The binder covered a surface of a bacterial HEPN domain-containing protein made largely of loops, with helices contributing the rest. Prolines and other nonpolar side chains made up much of this patch, alongside polar and charged groups. All structures and binding outcomes described here were computed predictions, and none was measured.

Target sequence: MKNRLDLVRGWLRKAESDRIALNASLDASCFHAQQAAEKYLKAFLTHAGQDFPPPHNLSKLVELAAGLDSTFRSLLSIVEPLTPYAVQLRYDHEFWPGREVAEEAKSLAEKVRDFILKKLPQEFFEKLP

Starting binder sequence: SLTLDERFKILQVLAERIHDLQDHGDLSDPGNRALLDALQKSFQRDAIAYIEARAEAMRRAAQ

The predicted pose of the binder on its target:
């Protein structure tokens, strides 16, 4: 039987997979940063027993979390710049993300990660990579 | 020209339409596939414009 602990661990594992993947290539890193942030937020909402029915985007997920813990409102400005990566972009010779764009996206996702991990009981991240 | 907030809101709407079509649309229908392609192209153009406009705004703020 799956329980809430297993579901939260599932979201965290998927988020960590995206976080690792964002280091693999510049062209995919921004998409994976957005995906990681989304899955960290879903991990928290699942832990809190809060439903997040579609359509959901990063801002809506943050607003749901802020309804439970108002300190989450500080994440709104952090997730907003990840909005252009909500759909995987196609990169080519006319547009390629620069290192600074990709590094900012990574930094924003890590800020979301760090915030979320402080809100979860320690047992949820004993076996994270 | 559009403000960063206006660009952000447009991107949110486009992404929601794209994800809704991907998650719930009948993609065996060629009309829905054409709509999805058009939405993805519009999102791509607007996302690039947002990234560039935001970078410019940040450079101006740093001066």
């Amino acid at each position: 039987m799956k329980n809430r602990l297993d579901l939260v661990r599932g979201w965290l594992r998927k988020a960590e997979s995206d976080r690792i993947a964002l280091n693999a290539s510049l062209d995919a890193s921004c998409f994976h940063a957005q995906q990681a942030a989304e899955k960290y937020l879903k991990a928290f909402l699942t832990h809190a027993g809060q439903d997040f029915p579609p359509p959901h985007n990063l801002s809506k997920l943050v607003e749901l979390a802020a309804g439970l813990d108002s300190t989450f409102r500080s994440l709104l400005s952090i997730v907003e710049p990840l909005t252009p990566y909500a759909v995987q972009l196609r990169y080519d010779h006319e547009f390629w993300p620069g290192r600074e764009v990709a590094e900012e996206a990574k930094s924003l996702a890590e800020k979301v990660r760090d915030f979320i991990l402080k809100k979860l009981p320690q047992e949820f991240f004993e076996k994270l990579p | 020209s559009l403000t960063l907030d206006e660009r952000f809101k447009i991107l949110q709407v486009l992404a929601e339409r794209i994800h809704d079509l991907q998650d719930h649309g009948d993609l065996s229908d060629p009309g829905n596939r054409a709509l999805l392609d058009a939405l993805q192209k519009s999102f791509q153009r607007d996302a690039i414009a947002y990234i560039e406009a935001r970078a410019e705004a940040m450079r101006r703020a740093a001066q």

The binder, a 63-residue minibinder, met the target with two helices. The first lay along target residues including Pro55, Asn57, Glu80 and Val87, while the second covered Pro84, Leu89 and Phe95 and reached Glu104. Every change was made to the binder, each time starting from the best design so far.

## Design 1: Leu11→Gln and Arg54→Met

Binder Leu11 had rested on target Pro84, while binder Arg54 had touched target Pro81 and formed a salt bridge with Glu104. The predicted effect of changing them to glutamine and methionine was negative, and the starting design was retained. Gln11 lay against target Thr83 and Pro84, but Met54 only grazed Pro81, Tyr85 and Val101. Either the lost salt bridge or a polar amide beside the proline could have been responsible.

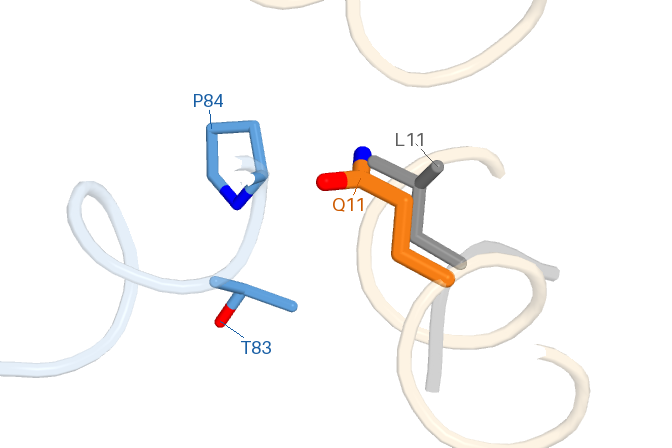
Leu11→Gln is shown with the old side chain in gray, the new one in orange, and target Thr83 and Pro84 in blue. Only one of the repeated predictions is pictured each time, with dashes for its possible hydrogen bonds; the text follows the consensus of the predictions, so the two can differ.

## Design 2: Tyr50→Trp

Tryptophan replaced binder Tyr50, which had leaned on target Pro84. The change had a negative predicted effect and was dropped. Trp50 reached target Pro81 as well as Pro84, but binder Leu11 and Ala47 lost touch with Pro84, suggesting that the larger ring disturbed its neighbors' fit.

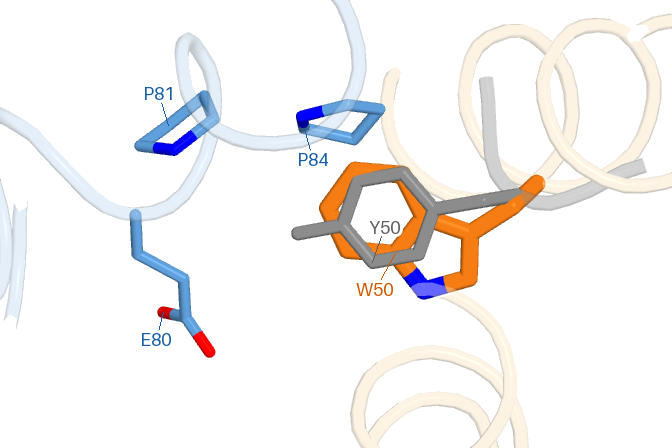
Tyr50→Trp is shown beside target Glu80, Pro81 and Pro84.

## Design 3: Phe43→Gln

Binder Phe43, seated against target Pro84, Val87 and Leu89, became glutamine. The predicted effect was strongly negative, so phenylalanine stayed. The binder could no longer be placed reliably on the target. A smaller, polar side chain probably could not stand in for an aromatic ring on this nonpolar cluster.

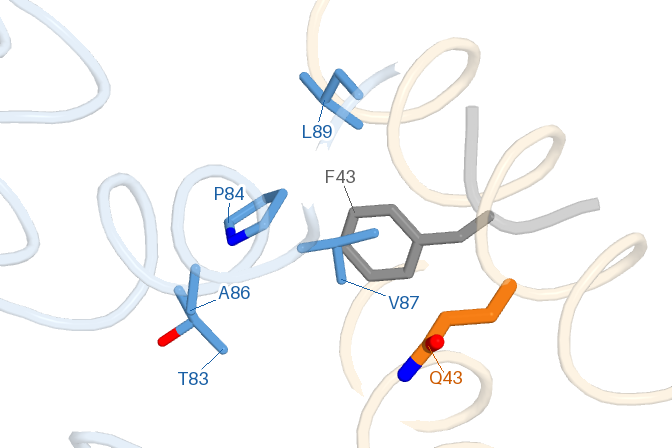
Phe43→Gln appears with target Pro84, Val87 and Leu89.

## Design 4: Glu16→Asn and Gln44→Trp

Binder Glu16 had touched target Pro55, with a hydrogen bond to Asn57 and a salt bridge to Lys60. Binder Gln44 had lain against target Leu89 and Arg90, hydrogen bonding to the latter's backbone. Changing them to asparagine and tryptophan gave a negative predicted effect, and neither was kept.

Asn16 retained only the Pro55 contact. Trp44 spread over target Gln88, Leu89, Arg90 and His93 and bonded to the Gln88 backbone, while binder Phe43 lost Leu89. The broader coverage may not have repaid the lost polar bonds and the disturbance to Phe43.

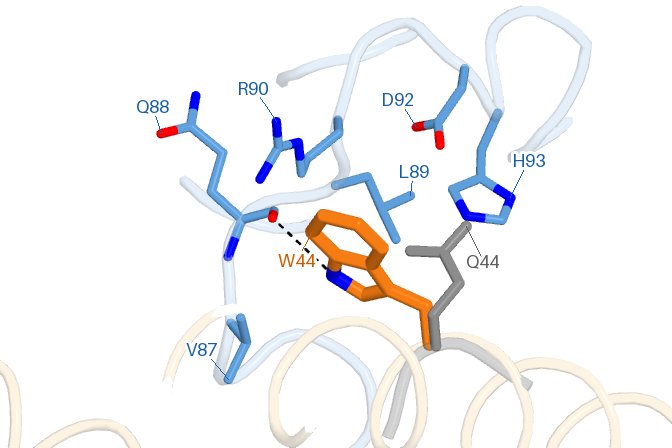
Gln44→Trp is drawn with target Gln88, Leu89, Arg90 and His93.

## Design 5: Phe43→Lys

Lysine took the place of binder Phe43 and its contacts with target Pro84, Val87 and Leu89. A large negative effect was predicted, and the change was discarded. No dependable model of the complex emerged. Lysine has a long hydrocarbon stem, but its charged tip would likely be costly to bury here.

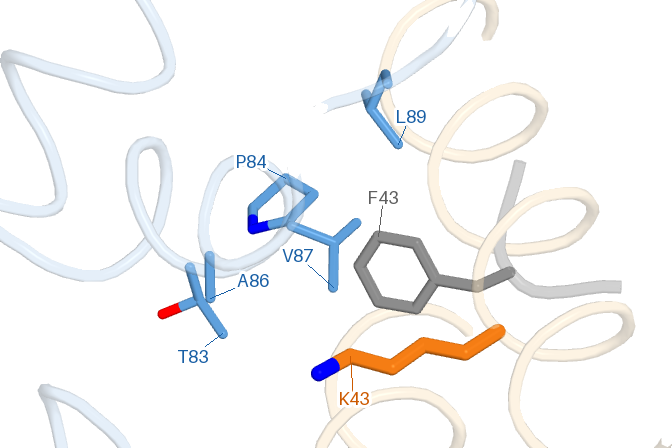
Phe43→Lys is shown among target Pro84, Val87 and Leu89.

## Design 6: Ile51→Met

Binder Ile51, which had nestled against target Pro84, Tyr85, Phe95 and Val101, became methionine. With a negative predicted effect, this design was set aside. Met51 kept these contacts except for Val101. Branched isoleucine may have filled the space better than the more flexible methionine.

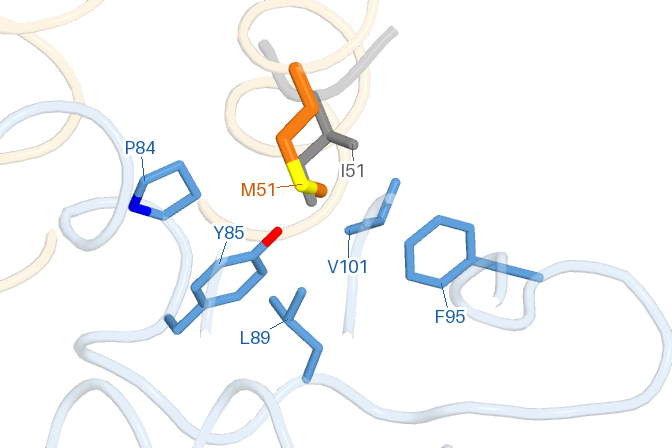
Ile51→Met appears beside target Pro84, Tyr85, Phe95 and Val101.

## Design 7: His19→Arg and Ala47→Leu

Binder His19 had touched target Ala86 and Val87 and hydrogen bonded to the Ala86 backbone, while binder Ala47 had met target Pro84 and Leu89. Introducing arginine and leucine had a roughly neutral predicted effect, leaving the start as the best design so far.

The binder settled into a different position. Arg19 gave up the backbone bond for a salt bridge with target Glu38, but also approached the positively charged Lys42. Leu47 added target Tyr85, while binder Phe43 lost Pro84. Gains and losses plausibly cancelled.

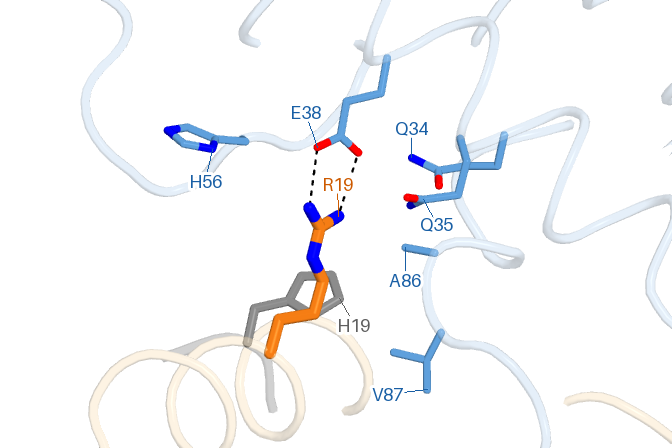
His19→Arg is shown with target Glu38, His56, Ala86 and Val87.

## Design 8: Glu16→Asp and Ile18→Val

Two binder side chains were shortened by a carbon: Glu16, which had engaged target Pro55, Asn57 and Lys60, and Ile18, which had touched target Val87. The predicted effect was positive, making this the best design so far.

Asp16 only brushed Asn57, and Val18 stayed on Val87. Nearby, target His56 gained a contact with binder His19 and a hydrogen bond with binder Asp23. Shorter side chains may have let the first helix settle more comfortably, though neither change can be credited alone.

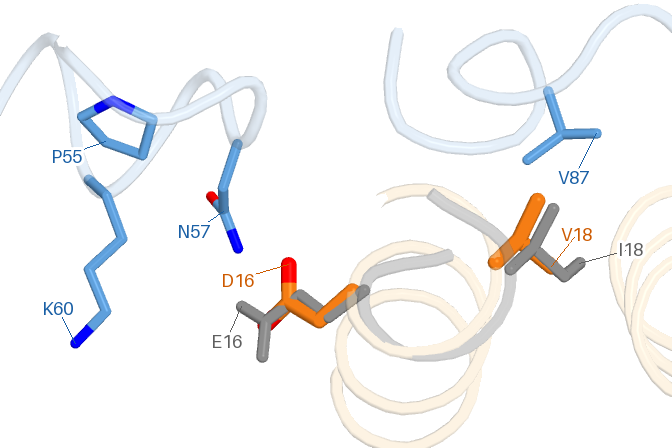
Glu16→Asp and Ile18→Val are drawn with target Pro55, Asn57, Lys60 and Val87.

## Design 9: Ala47→Tyr

Tyrosine replaced binder Ala47, which at this stage touched target Pro84. The predicted effect came out negative, and alanine remained. Tyr47 reached target Tyr85, Leu89 and Phe95 but left Pro84, and contacts along the binder's first helix rearranged. The ring may have been too bulky to fit without moving the rest of the interface.

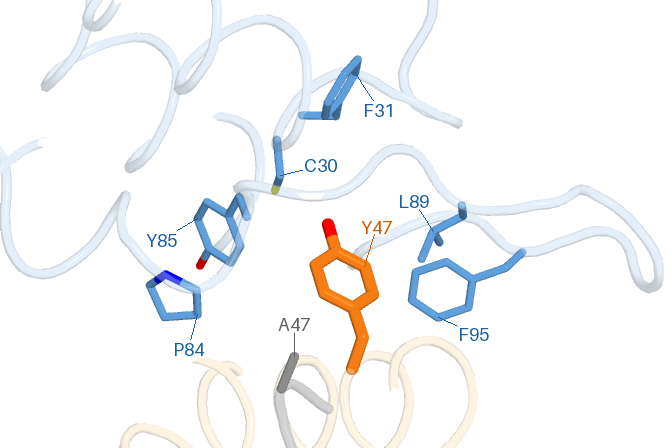
Ala47→Tyr appears with target Pro84, Tyr85, Leu89 and Phe95.

## Design 10: Gln44→Asp and Met58→Tyr

Binder Gln44, on target Leu89 and Arg90, became aspartate, and binder Met58, against target Glu104, became tyrosine. Together they were predicted to make little difference and were not carried forward. Asp44 kept the old contacts and added a salt bridge with Arg90, while Tyr58 hydrogen bonded to Glu104. Lost contacts with target His56, and between binder Ile51 and target Phe95, may have offset these gains.

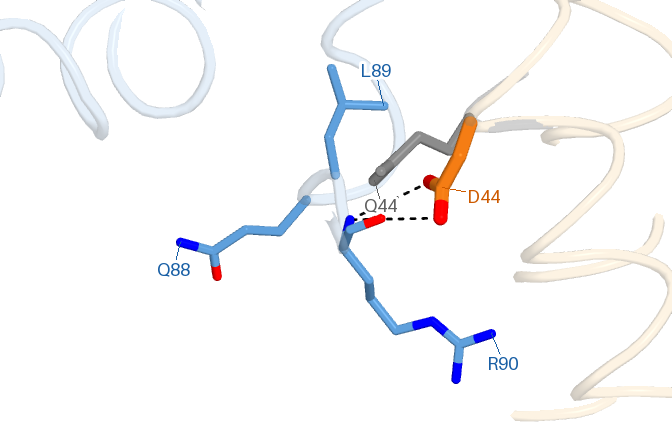
Gln44→Asp is shown beside target Gln88, Leu89 and Arg90.

## Design 11: Gln12→Asn and Met58→Gln

Binder Gln12 had hydrogen bonded to target Asn57 and Ser59, and binder Met58 had rested against target Glu104. Changing them to asparagine and glutamine had a positive predicted effect, and both joined the best design so far.

Asn12 kept only the bond to Asn57, Gln58 hydrogen bonded to Glu104, and binder Asp16 gained a salt bridge with target Lys60. An amide plausibly suited the glutamate better than methionine had, but the benefit could also have come from the first helix.

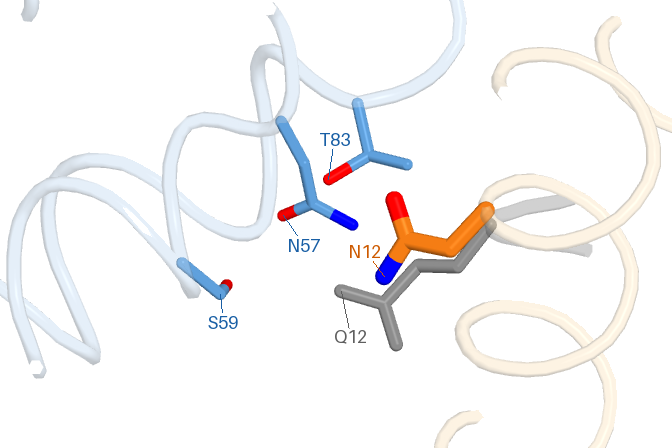
Gln12→Asn is drawn with target Asn57, Ser59 and Thr83.

## Design 12: Asp16→Glu and Gln44→Ala

Binder Asp16, paired with target Lys60, returned to glutamate, and alanine replaced binder Gln44 on target Leu89 and Arg90. The pair's predicted effect was negative, so both were dropped. Glu16 met target Pro55 and Asn57 instead of Lys60, and Ala44 reached only Leu89. Losing the hydrogen bond to the Arg90 backbone may have mattered, as may losing the one from binder Asp23 to target His56.

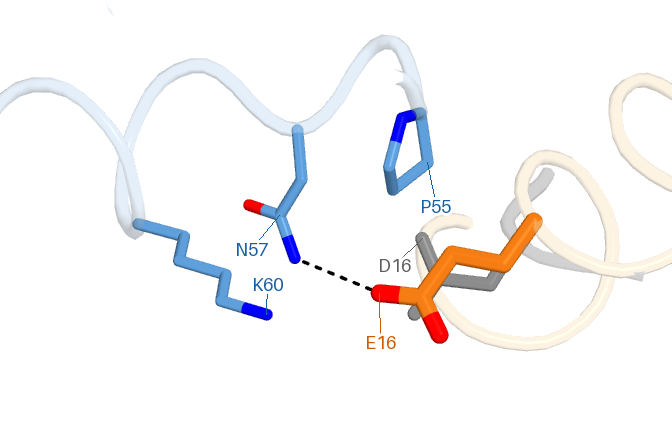
Asp16→Glu appears beside target Pro55, Asn57 and Lys60.

## Design 13: Leu11→Met and Asp23→Asn

Methionine replaced binder Leu11, which had covered target Thr83 and Pro84, and asparagine replaced binder Asp23, which had hydrogen bonded to target His56. A negative effect was predicted, and the design was not kept. Met11 preserved leucine's contacts, but Asn23 found no lasting partner and binder His19 also left His56. Weaker engagement of that histidine or methionine's extra flexibility could explain the result.

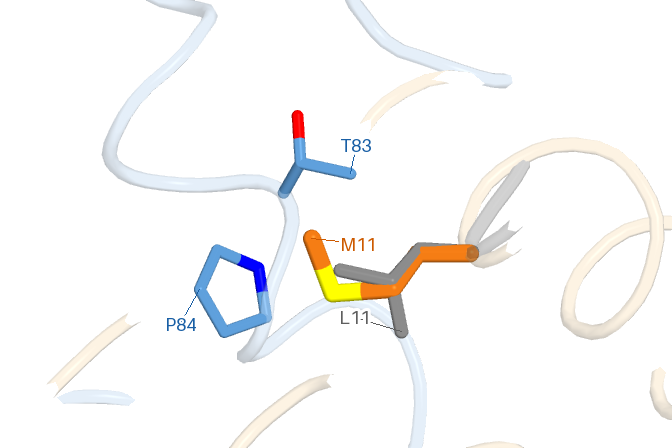
Leu11→Met is shown with target Thr83 and Pro84.

## Design 14: Asn12→Glu and Gln44→Asp

Acidic residues replaced binder Asn12, hydrogen bonded to target Asn57, and binder Gln44, on target Leu89 and Arg90. Their predicted effect was negative, and neither was adopted.

Glu12 still bonded to Asn57. Asp44 formed a salt bridge with Arg90 but, unlike in design 10, lost the close packing and the backbone bond. Its fit therefore seemed to depend on the surrounding sequence, and the added charge at position 12 may also have contributed.

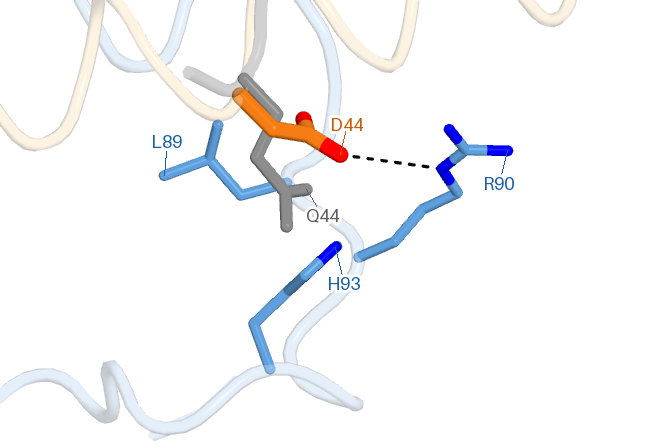
Gln44→Asp is drawn with target Leu89, Arg90 and His93.

## Design 15: Asn12→Gln and Arg54→Leu

Binder Asn12, bonded to target Asn57, reverted to glutamine, while leucine replaced binder Arg54, which had touched target Pro81 and paired with Glu104. The combination was dropped after a negative predicted effect. Gln12 bonded to target Asn57 and Ser59, Leu54 scarcely reached Pro81, and binder Asp16 lost target Lys60. As in design 1, removing the Glu104 salt bridge was a plausible cost, although Arg54 was never changed alone.

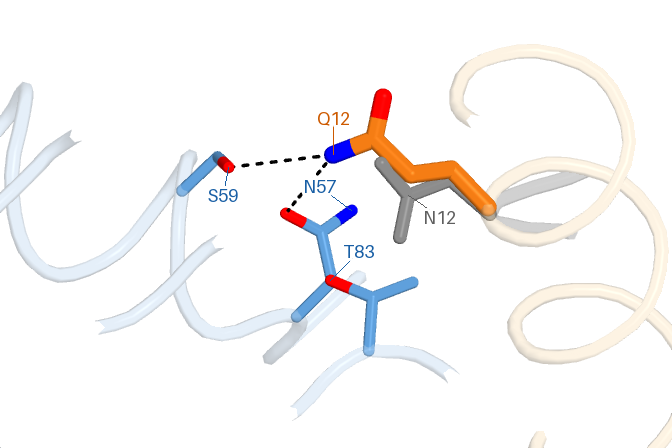
Asn12→Gln appears with target Asn57, Ser59 and Thr83.

## Design 16: Leu11→Gln and Phe43→Gln

Glutamine replaced both binder Leu11, on target Thr83 and Pro84, and binder Phe43, on target Pro84, Val87 and Leu89. The predicted effect was sharply negative, and both were discarded. Gln11 held only Pro84 and Gln43 only Val87. Binder Val18 lost Val87, and binder His19 lost its bond to the target's Ala86 backbone. Given design 3, removing the aromatic ring probably accounted for much of the damage.

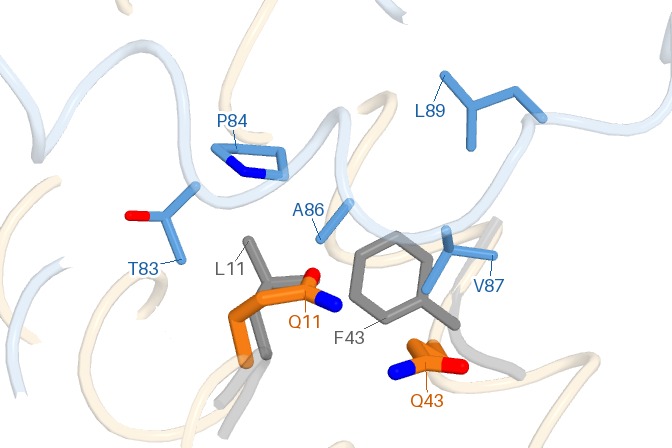
Phe43→Gln and Leu11→Gln are shown with target Thr83, Pro84, Val87 and Leu89.

## Design 17: Phe8→Arg

Binder Phe8, which had lain across target Glu80 and Thr83, became arginine. This change had a positive predicted effect and was kept. Arg8 maintained those contacts and added a salt bridge with Glu80. Its stem could cover the surface while its tip matched the acid, which apparently outweighed lost interactions with target His56 and Lys60.

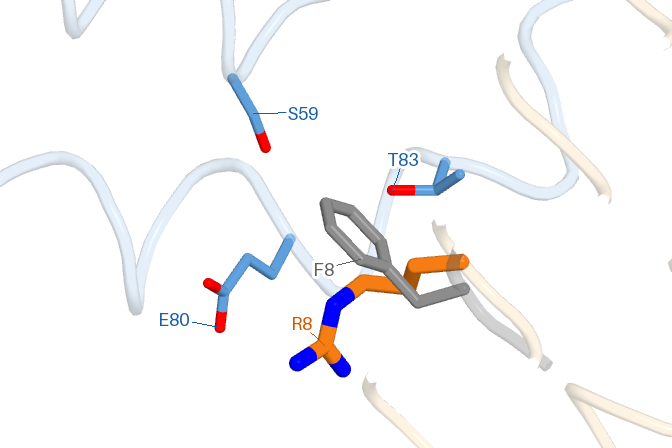
Phe8→Arg is drawn beside target Ser59, Glu80 and Thr83.

## The final design

Design 17 was the best overall, carrying Phe8→Arg, Gln12→Asn, Glu16→Asp, Ile18→Val and Met58→Gln. Their combined predicted effect relative to the start was strongly positive, and the interface was modelled with confidence.

Final binder sequence: SLTLDERRKILNVLADRVHDLQDHGDLSDPGNRALLDALQKSFQRDAIAYIEARAEAQRRAAQ

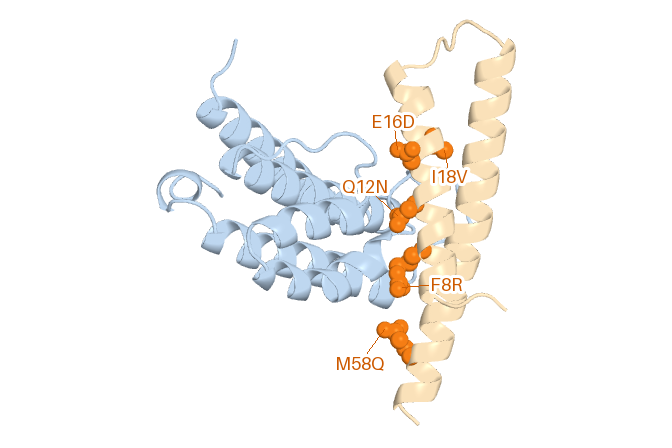
The whole final complex is shown with the target in pale blue, the binder in pale orange, and side chains that differ from the start as orange spheres.

## What the predictions favored

The predictions favored nonpolar cover for the target surface around Pro84, Val87 and Leu89. The clearest requirement was binder Phe43, where polar or charged replacements were very costly. Binder Leu11, Ala47, Tyr50 and Ile51 completed this cover, and tyrosine at 47, tryptophan at 50 and methionine at 51 each fared worse.

Around that core, the favored side chains matched the target's polar groups: arginine at binder position 8 for target Glu80 and, on less direct evidence, arginine at 54 for target Glu104. Binder His19 and Gln44 supplied hydrogen bonds to the target backbone. The shorter Asn12, Asp16 and Val18, along with Gln58, were favored in the binder, though only as parts of paired changes. Above all, the predictions argued against making the core polar, and against adding bulk that won new contacts at the expense of existing ones.